Side-chain changes in a nanobody against a Roseiflexus DNA polymerase beta domain protein

The target was the DNA polymerase beta domain protein region from Roseiflexus, possibly one domain of a larger protein: MKWPDAQTVERALREWAQALAEQHSSVVRVGYIGSYARGDWGVGSDVDVVLIIAQSDLPFEQRAAAWDTTSLPVPVDLLVYTLDEWQNLPRDSRFAQVVEREARWVWER

The starting binder was a nanobody (VHH): QVQLQESGGGLVQAGGSLRLSCAASGSISSNYLMTWYRQAPGKQREWVATMNSRGVTFYASSVEGRFTLSRDNAKNTVYLQMNSLKPEDTAVYYCNLEQSFSFYWGQGTQVTVSS

The two are predicted to dock like this:
């Protein structure tokens, strides 16, 4: 079975993000990082999705389960940040460096 | 490069109003987030409100209904109208701009609400 290519995954993400934002006014921005963003994906790759929402009552590690990613064609590693957390990301963190270097933004409110 | 300048802080009685301004100069992109934060002595910096480049606004629950964001695109300025002020709103207020994962901060403006 052929594994979905980057164009297929990005198109699916754009459609998913649009539908998600229409249903949830809290959605601010959607993007992705990792092997699909770099172009070095392979068979079995998941997509690392960054979702920015206005606020959340859930701790970071519990947020991903609240969002339905089952329409996407590959497994999803979903990272959900609030606006407060996004604006205060430690600039020298590995995550911030990865985002700055390779993030691709597919939807912005 | 972007520079931010806050203004409009001061001393006001409880129940009063102030309007803060955050004027941006430099290269402003078509997609940004402009955020107000505040920090009281001995406390962590607190998110107050955010406006995106399309004028969509988001508010912290502690200020919703009392504070309103607006902007003047001709002046590249975002305003924070603060009504029904309480002593617990006393803080240094900072504006922040995020664009293309670059973050710019103003110097802050003091707001003091007396009882």
């Amino acid at each position: 079975m052929k594994w979905p290519d980057a164009q297929t995954v990005e198109r699916a993400l754009r459609e998913w993000a649009q539908a998600l934002a229409e249903q949830h006014s809290s959605v601010v921005r959607v993007g992705y990082i990792g092997s699909y963003a770099r172009g070095d994906w392979g068979v079995g790759s998941d997509v690392d999705v960054v979702l920015i929402i206005a606020q959340s009552d859930l701790p970071f590690e519990q947020r991903a389960a609240a969002w339905d990613t089952t329409s996407l064609p590959v497994p999803v590693d979903l990272l959900v940040y609030t606006l407060d957390e996004w604006q205060n990301l430690p600039r020298d963190s590995r995550f911030a460096q990865v985002v700055e270097r390779e993030a691709r933004w597919v939807w912005e409110r | 490069q972007v520079q931010l300048q806050e203004s409009g802080g001061g001393l006001v009685q409880a129940g009063g109003s102030l309007r803060l301004s955050c004027a941006a100069s430099g290269s402003i992109s078509s997609n940004y987030l402009m955020t107000w934060y505040r920090q009281a002595p001995g406390k962590q910096r607190e998110w107050v409100a955010t406006m995106n480049s399309r004028g969509v606004t988001f508010y912290a629950s502690s200020v919703e209904g009392r504070f309103t964001l607006s902007r003047d695109n001709a002046k590249n300025t975002v305003y924070l109208q603060m009504n029904s002020l309480k002593p617990e709103d006393t803080a240094v207020y900072y504006c922040n701009l995020e664009q293309s994962f670059s973050f710019y901060w103003g110097q802050g403006t003091q707001v003091t609400v007396s009882s």

Residues are numbered sequentially along each chain, not by an antibody scheme. Every structure and every statement about binding came from computation rather than measurement.

The site on the target comprised helical residues between L83 and E100, strand residues V28, R29 and E108, and loop residues including Q55, R91 and R109. The binder's CDR2 gathered around target R109, while its framework residues Y37, R45 and W47 met the stretch from target L83 to N88. In CDR3, E98 paired with target R29, and F101 lay against a largely hydrophobic patch. Each design was made from, and compared with, the best one so far, called the parent.

N52R in the binder was predicted to weaken binding greatly. In the parent, this CDR2 asparagine formed a hydrogen bond to the backbone of target R109, whereas the variant could not be placed reliably on the target. A bond to backbone requires a precise distance and angle, which the much longer arginine probably could not reproduce.

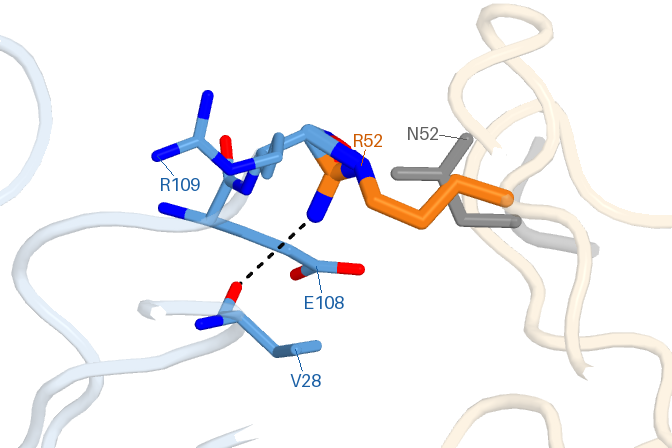
N52R is shown near target V28, E108 and R109, with the old side chain in gray, the new one in orange and target residues in blue. Dashes in these pictures mark polar contacts in a single prediction; the discussion ignores those that don't recur across predictions.

Our calculations indicated that S100G strongly disfavored complex formation. Binder S100, in CDR3, had no lasting contact with the target, yet the glycine variant had no dependable bound arrangement. The effect may have been indirect, since glycine could loosen the loop that presents E98 and F101.

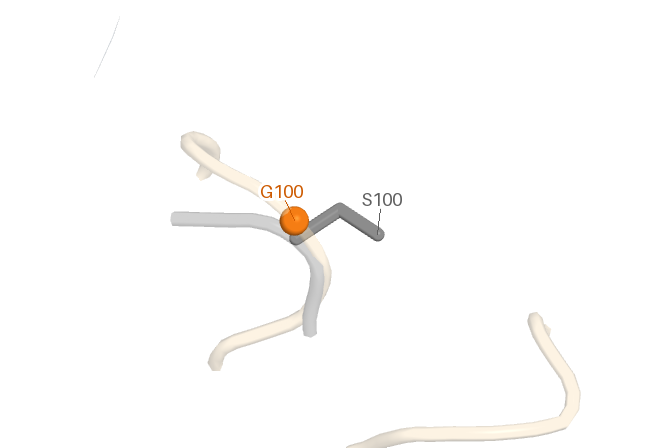
S100G is shown with no target residue close enough to draw.

R54Y made predicted binding much weaker. Binder R54, in CDR2, had rested against target R109, and with tyrosine the binder's placement became uncertain. Two arginines can stack despite their like charges, and a rigid ring may have been unable to follow the same path as the flexible chain.

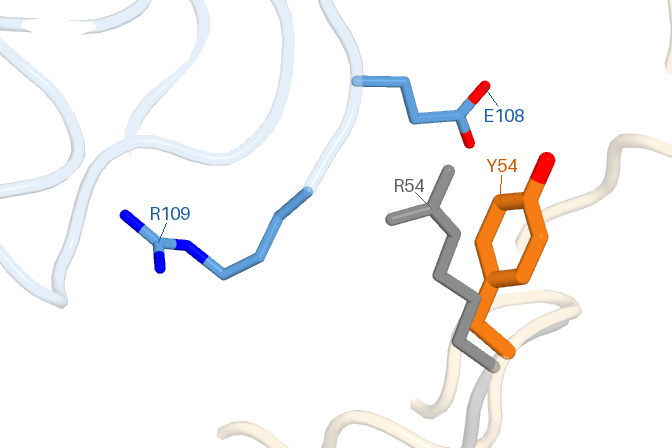
R54Y is shown beside target E108 and R109.

V56E in the binder sharply weakened modelled binding. The CDR2 valine had packed against target R109, and no convincing complex emerged with glutamate. Although an acid near arginine might form a salt bridge, the result suggested that compact, nonpolar packing mattered more here.

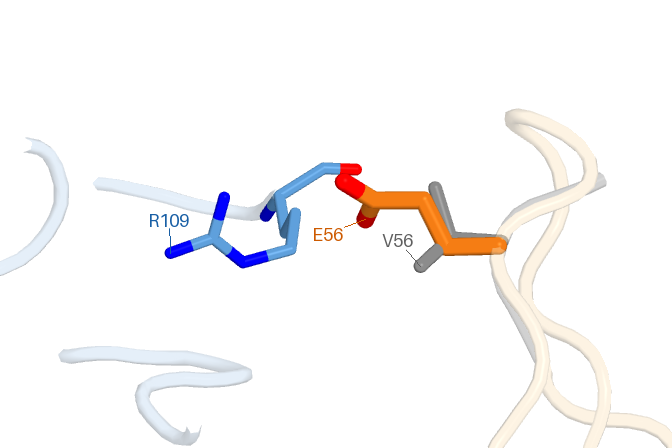
V56E is laid onto the parent's pose beside target R109.

Our calculations indicated that F103L was roughly neutral toward complex formation. In CDR3, F103 had touched target Q87 and R91. Leucine kept only the R91 contact, and binder Y37 lost its hydrogen bond to the backbone of target D84. This parent apparently tolerated those losses, but the change offered no advantage and was not kept.

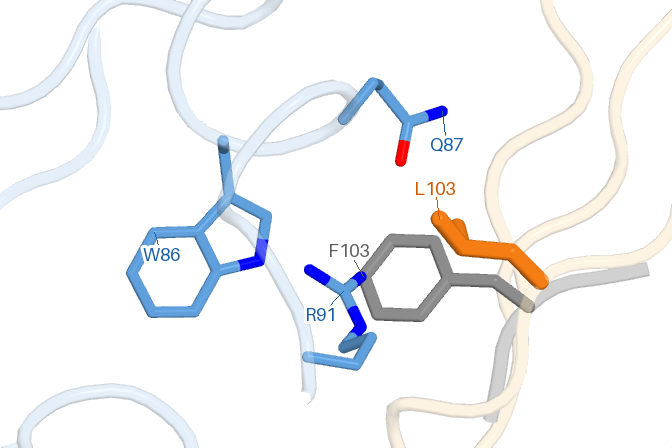
F103L is shown with target W86, Q87 and R91.

Y59H made predicted binding little different. Both tyrosine and histidine at this CDR2 position merely grazed target Q55, so there was probably little to lose. Binder T35 gained packing against target Q87 without evident benefit, and the parent was retained.

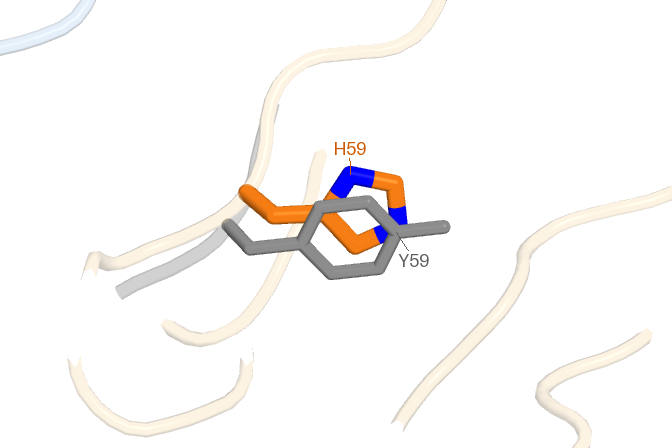
Y59H is shown without target residues, none being near enough to draw.

N52E in the binder was computed to weaken binding severely. The hydrogen bond from N52 to the backbone of target R109 gave way to an ill-defined complex. Glutamate is longer than asparagine and lacks its hydrogen-bond donor. Since arginine had also fared poorly, size and bonding geometry seemed more important than the sign of the charge.

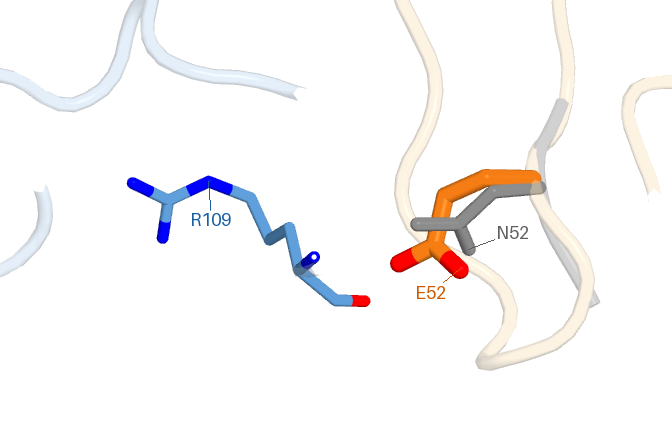
N52E is overlaid on the parent's pose next to target R109.

Our calculations indicated that V56D heavily disfavored complex formation. As with glutamate, replacing the valine that lay against target R109 left no trustworthy model of the complex. Shortening the acid did not help, which pointed to the added charge or the loss of valine's branched nonpolar surface.

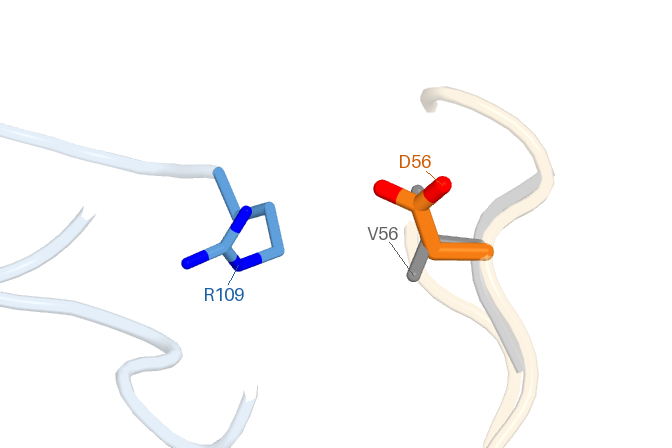
V56D is placed on the parent's pose with target R109.

N31Y made predicted binding weaker. Binder N31, in CDR1, only brushed target E108, but with tyrosine the binder had no well-supported position. A residue that contributes little can still have limited room, and the aromatic ring may have been too bulky for this edge of the site.

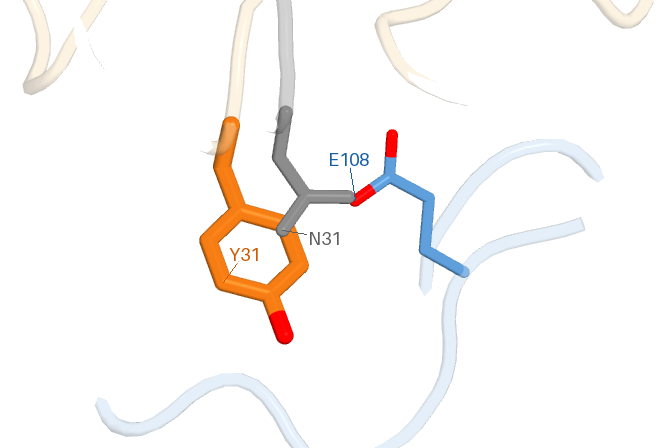
N31Y is shown next to target E108.

R54W in the binder greatly weakened predicted binding. Where arginine had leaned on target R109, tryptophan left the binding geometry unresolved. Together with R54Y, this suggested that a large aromatic group could not replace a flexible, positively charged side chain here.

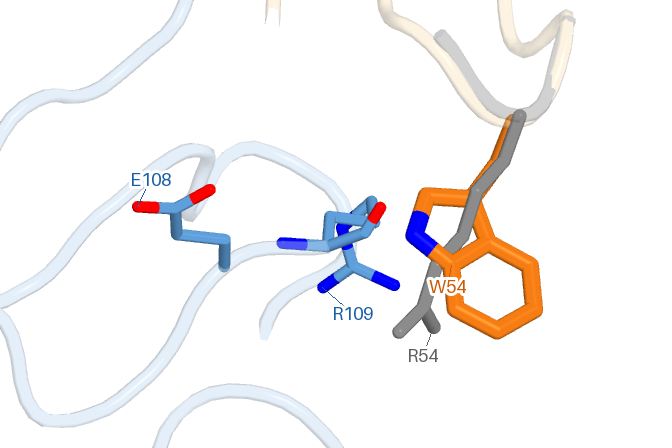
R54W is laid onto the parent's pose near target E108 and R109.

Our calculations indicated that F103Y had little effect on complex formation. Tyrosine preserved the packing against target Q87 and R91 and added a hydrogen bond to the backbone of target W86. Elsewhere, binder L33 gained contact with target Q87 and the backbone of binder Y59 bonded to target Q55, but the backbone of binder F101 lost its bond to target R91. Gains and losses may have cancelled, and the starting sequence remained the parent.

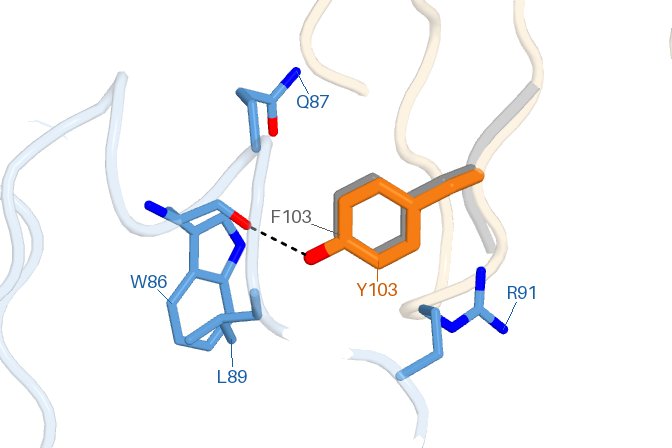
F103Y is shown among target W86, Q87, L89 and R91.

N31S made predicted binding stronger. Asparagine had scarcely met target E108, whereas serine formed a hydrogen bond to it. A hydroxyl is a good donor to a carboxylate, and the small side chain probably fitted where tyrosine had not. This design became the parent.

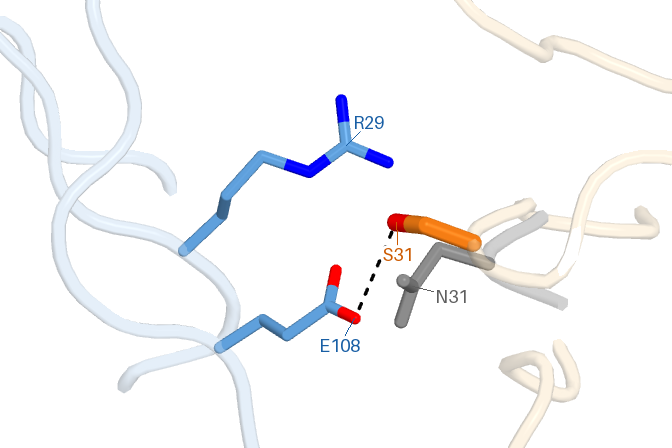
N31S is shown with target R29 and E108.

N52Y in the binder, now carrying S31, was predicted to weaken binding greatly. Once again, replacing the asparagine bonded to the backbone of target R109 left no reliable complex. Basic, acidic and aromatic replacements had behaved alike, consistent with a need for the short amide.

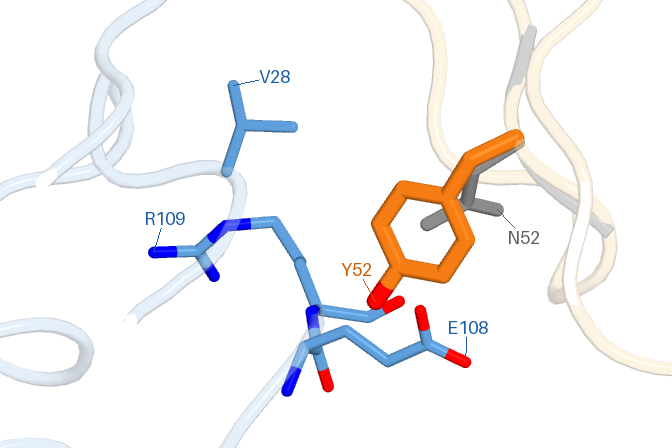
N52Y is overlaid on the parent's pose with target V28, E108 and R109.

Our calculations indicated that F101W strongly disfavored complex formation. Tryptophan touched the same target residues as phenylalanine, namely W86, L89, A96, V99 and E100, but its backbone no longer formed a hydrogen bond to target R91. The larger ring may have fitted the patch less comfortably and displaced the loop, although the contacts alone did not account for so large an effect.

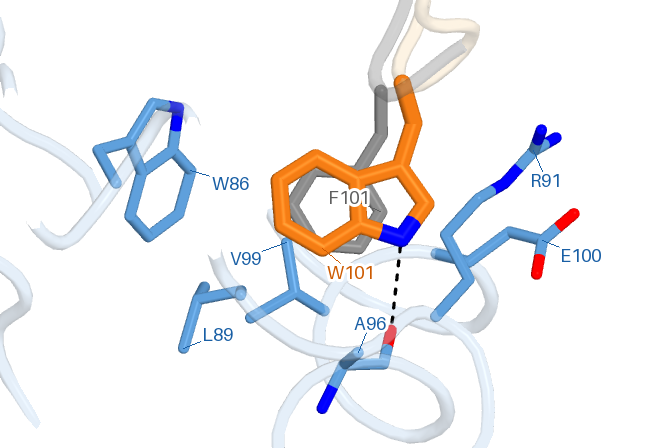
F101W is shown against target W86, L89, R91, A96, V99 and E100.

F103L, this time in the parent containing S31, made predicted binding weaker. Leucine again kept contact with target R91 and gave up target Q87, and now binder Y37 lost its hydrogen bond to target N88. The same change had been neutral earlier, so the cost of removing the ring appeared to depend on how the rest of the interface was seated.

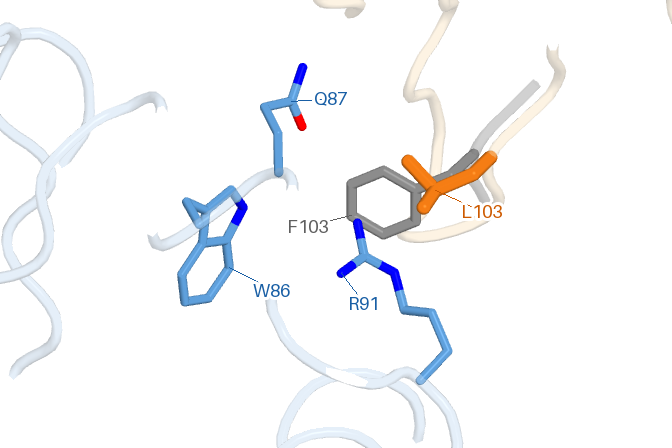
F103L is shown beside target W86, Q87 and R91.

E98M in the binder severely weakened modelled binding. The CDR3 glutamate had formed a salt bridge with target R29, and the methionine variant could not be positioned with confidence. Methionine has a similar reach but no charge, so the loss of the ion pair was the likely cause.

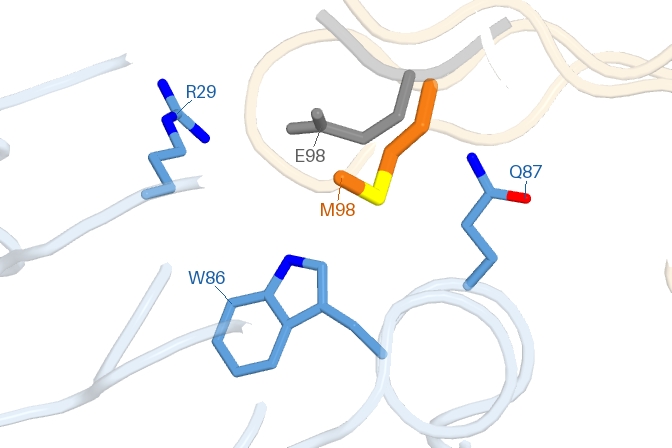
E98M is shown with target R29, W86 and Q87.

Our calculations indicated that S102Y disfavored complex formation. The CDR3 serine had made no persistent contact, and tyrosine only skimmed target E100. These contacts did not explain the decline, though added bulk between binder F101 and F103 might have disturbed the loop.

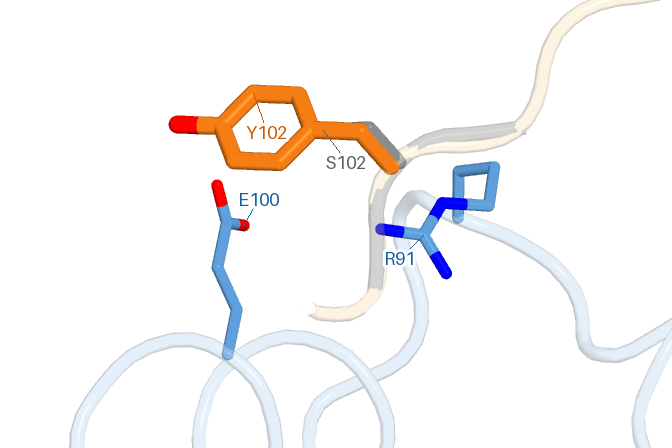
S102Y is shown near target R91 and E100.

T57A made predicted binding much stronger. Neither residue at this CDR2 position held a steady contact with the target, and the differences appeared elsewhere. Binder Y37 gained packing against target D84 and a hydrogen bond to target Q87, while binder R45 gained a salt bridge with target D84. In exchange, binder S31 and T35 lost their hydrogen bonds to target E108 and Q87, respectively, and binder L33 no longer packed against target R29. Removing the branched threonine may have let the binder settle with its framework better engaged. The change was carried forward alongside N31S.

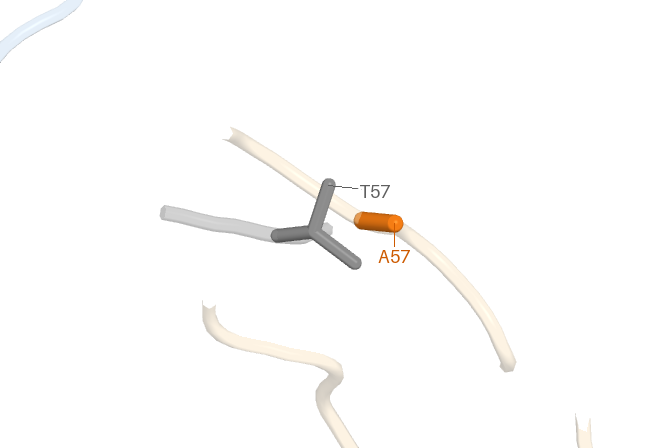
T57A is shown with no target residue within drawing distance.

F101A in the binder was predicted to weaken binding. Alanine gave up the ring's packing against target W86, L89, A96, V99 and E100, and binder E98 lost its packing against target Q87. The backbone of A101 did form a hydrogen bond to target R91, which this parent lacked, but that apparently could not make up for the lost hydrophobic surface. Phenylalanine was retained.

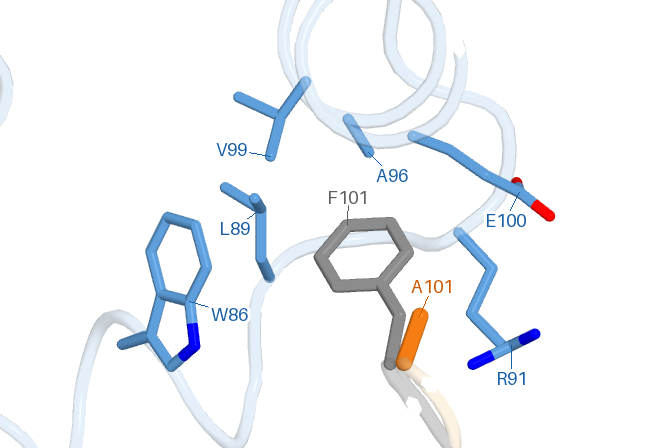
F101A is shown against target W86, L89, R91, A96, V99 and E100.

The best design overall was N31S+T57A, which had a confidently modelled interface and was predicted to bind much more strongly than the starting nanobody: QVQLQESGGGLVQAGGSLRLSCAASGSISSSYLMTWYRQAPGKQREWVATMNSRGVAFYASSVEGRFTLSRDNAKNTVYLQMNSLKPEDTAVYYCNLEQSFSFYWGQGTQVTVSS

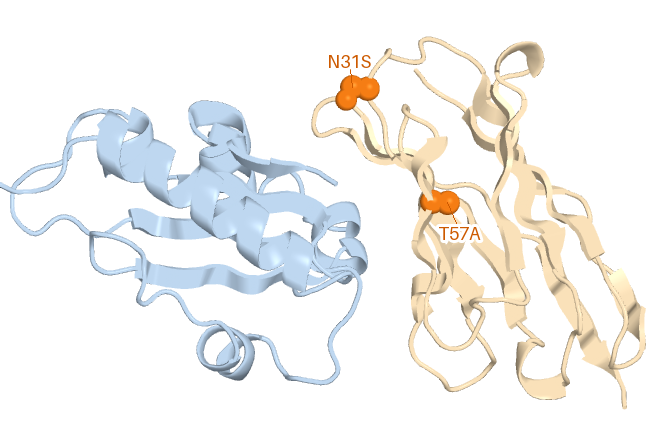
The whole final complex is shown with the target in pale blue, the binder in pale orange and the side chains changed by N31S+T57A as orange spheres.

Taken together, the predictions favored a binder that engaged three parts of this target. Around target R109, they favored a short amide at binder position 52, arginine at 54 and compact, nonpolar valine at 56. In the final model, binder N52 and R54 both bonded to the backbone of target R109, and binder F58 lay against target V28 and R109. Along target D84, Q87 and N88, framework residues Y37 and R45 supplied hydrogen bonds and a salt bridge, with binder W105 packing nearby and W47 meeting target A54 and Q55. Those framework roles, like that of F58, were read from the models and were not tested by substitution. In CDR3, the predictions favored an acid at 98 for target R29 and phenylalanine at 101 for the patch around target W86, L89 and V99. An aromatic ring appeared the safer choice at 103.

Outside these main contacts, the predictions favored small residues in the binder, serine at 31 and alanine at 57, although the serine's hydrogen bond did not persist in the final model. They argued against larger residues at 52, aromatics at 54, acids at 56, loss of the charge at 98, glycine at 100, tyrosine at 31 or 102, and either enlarging or removing the ring at 101.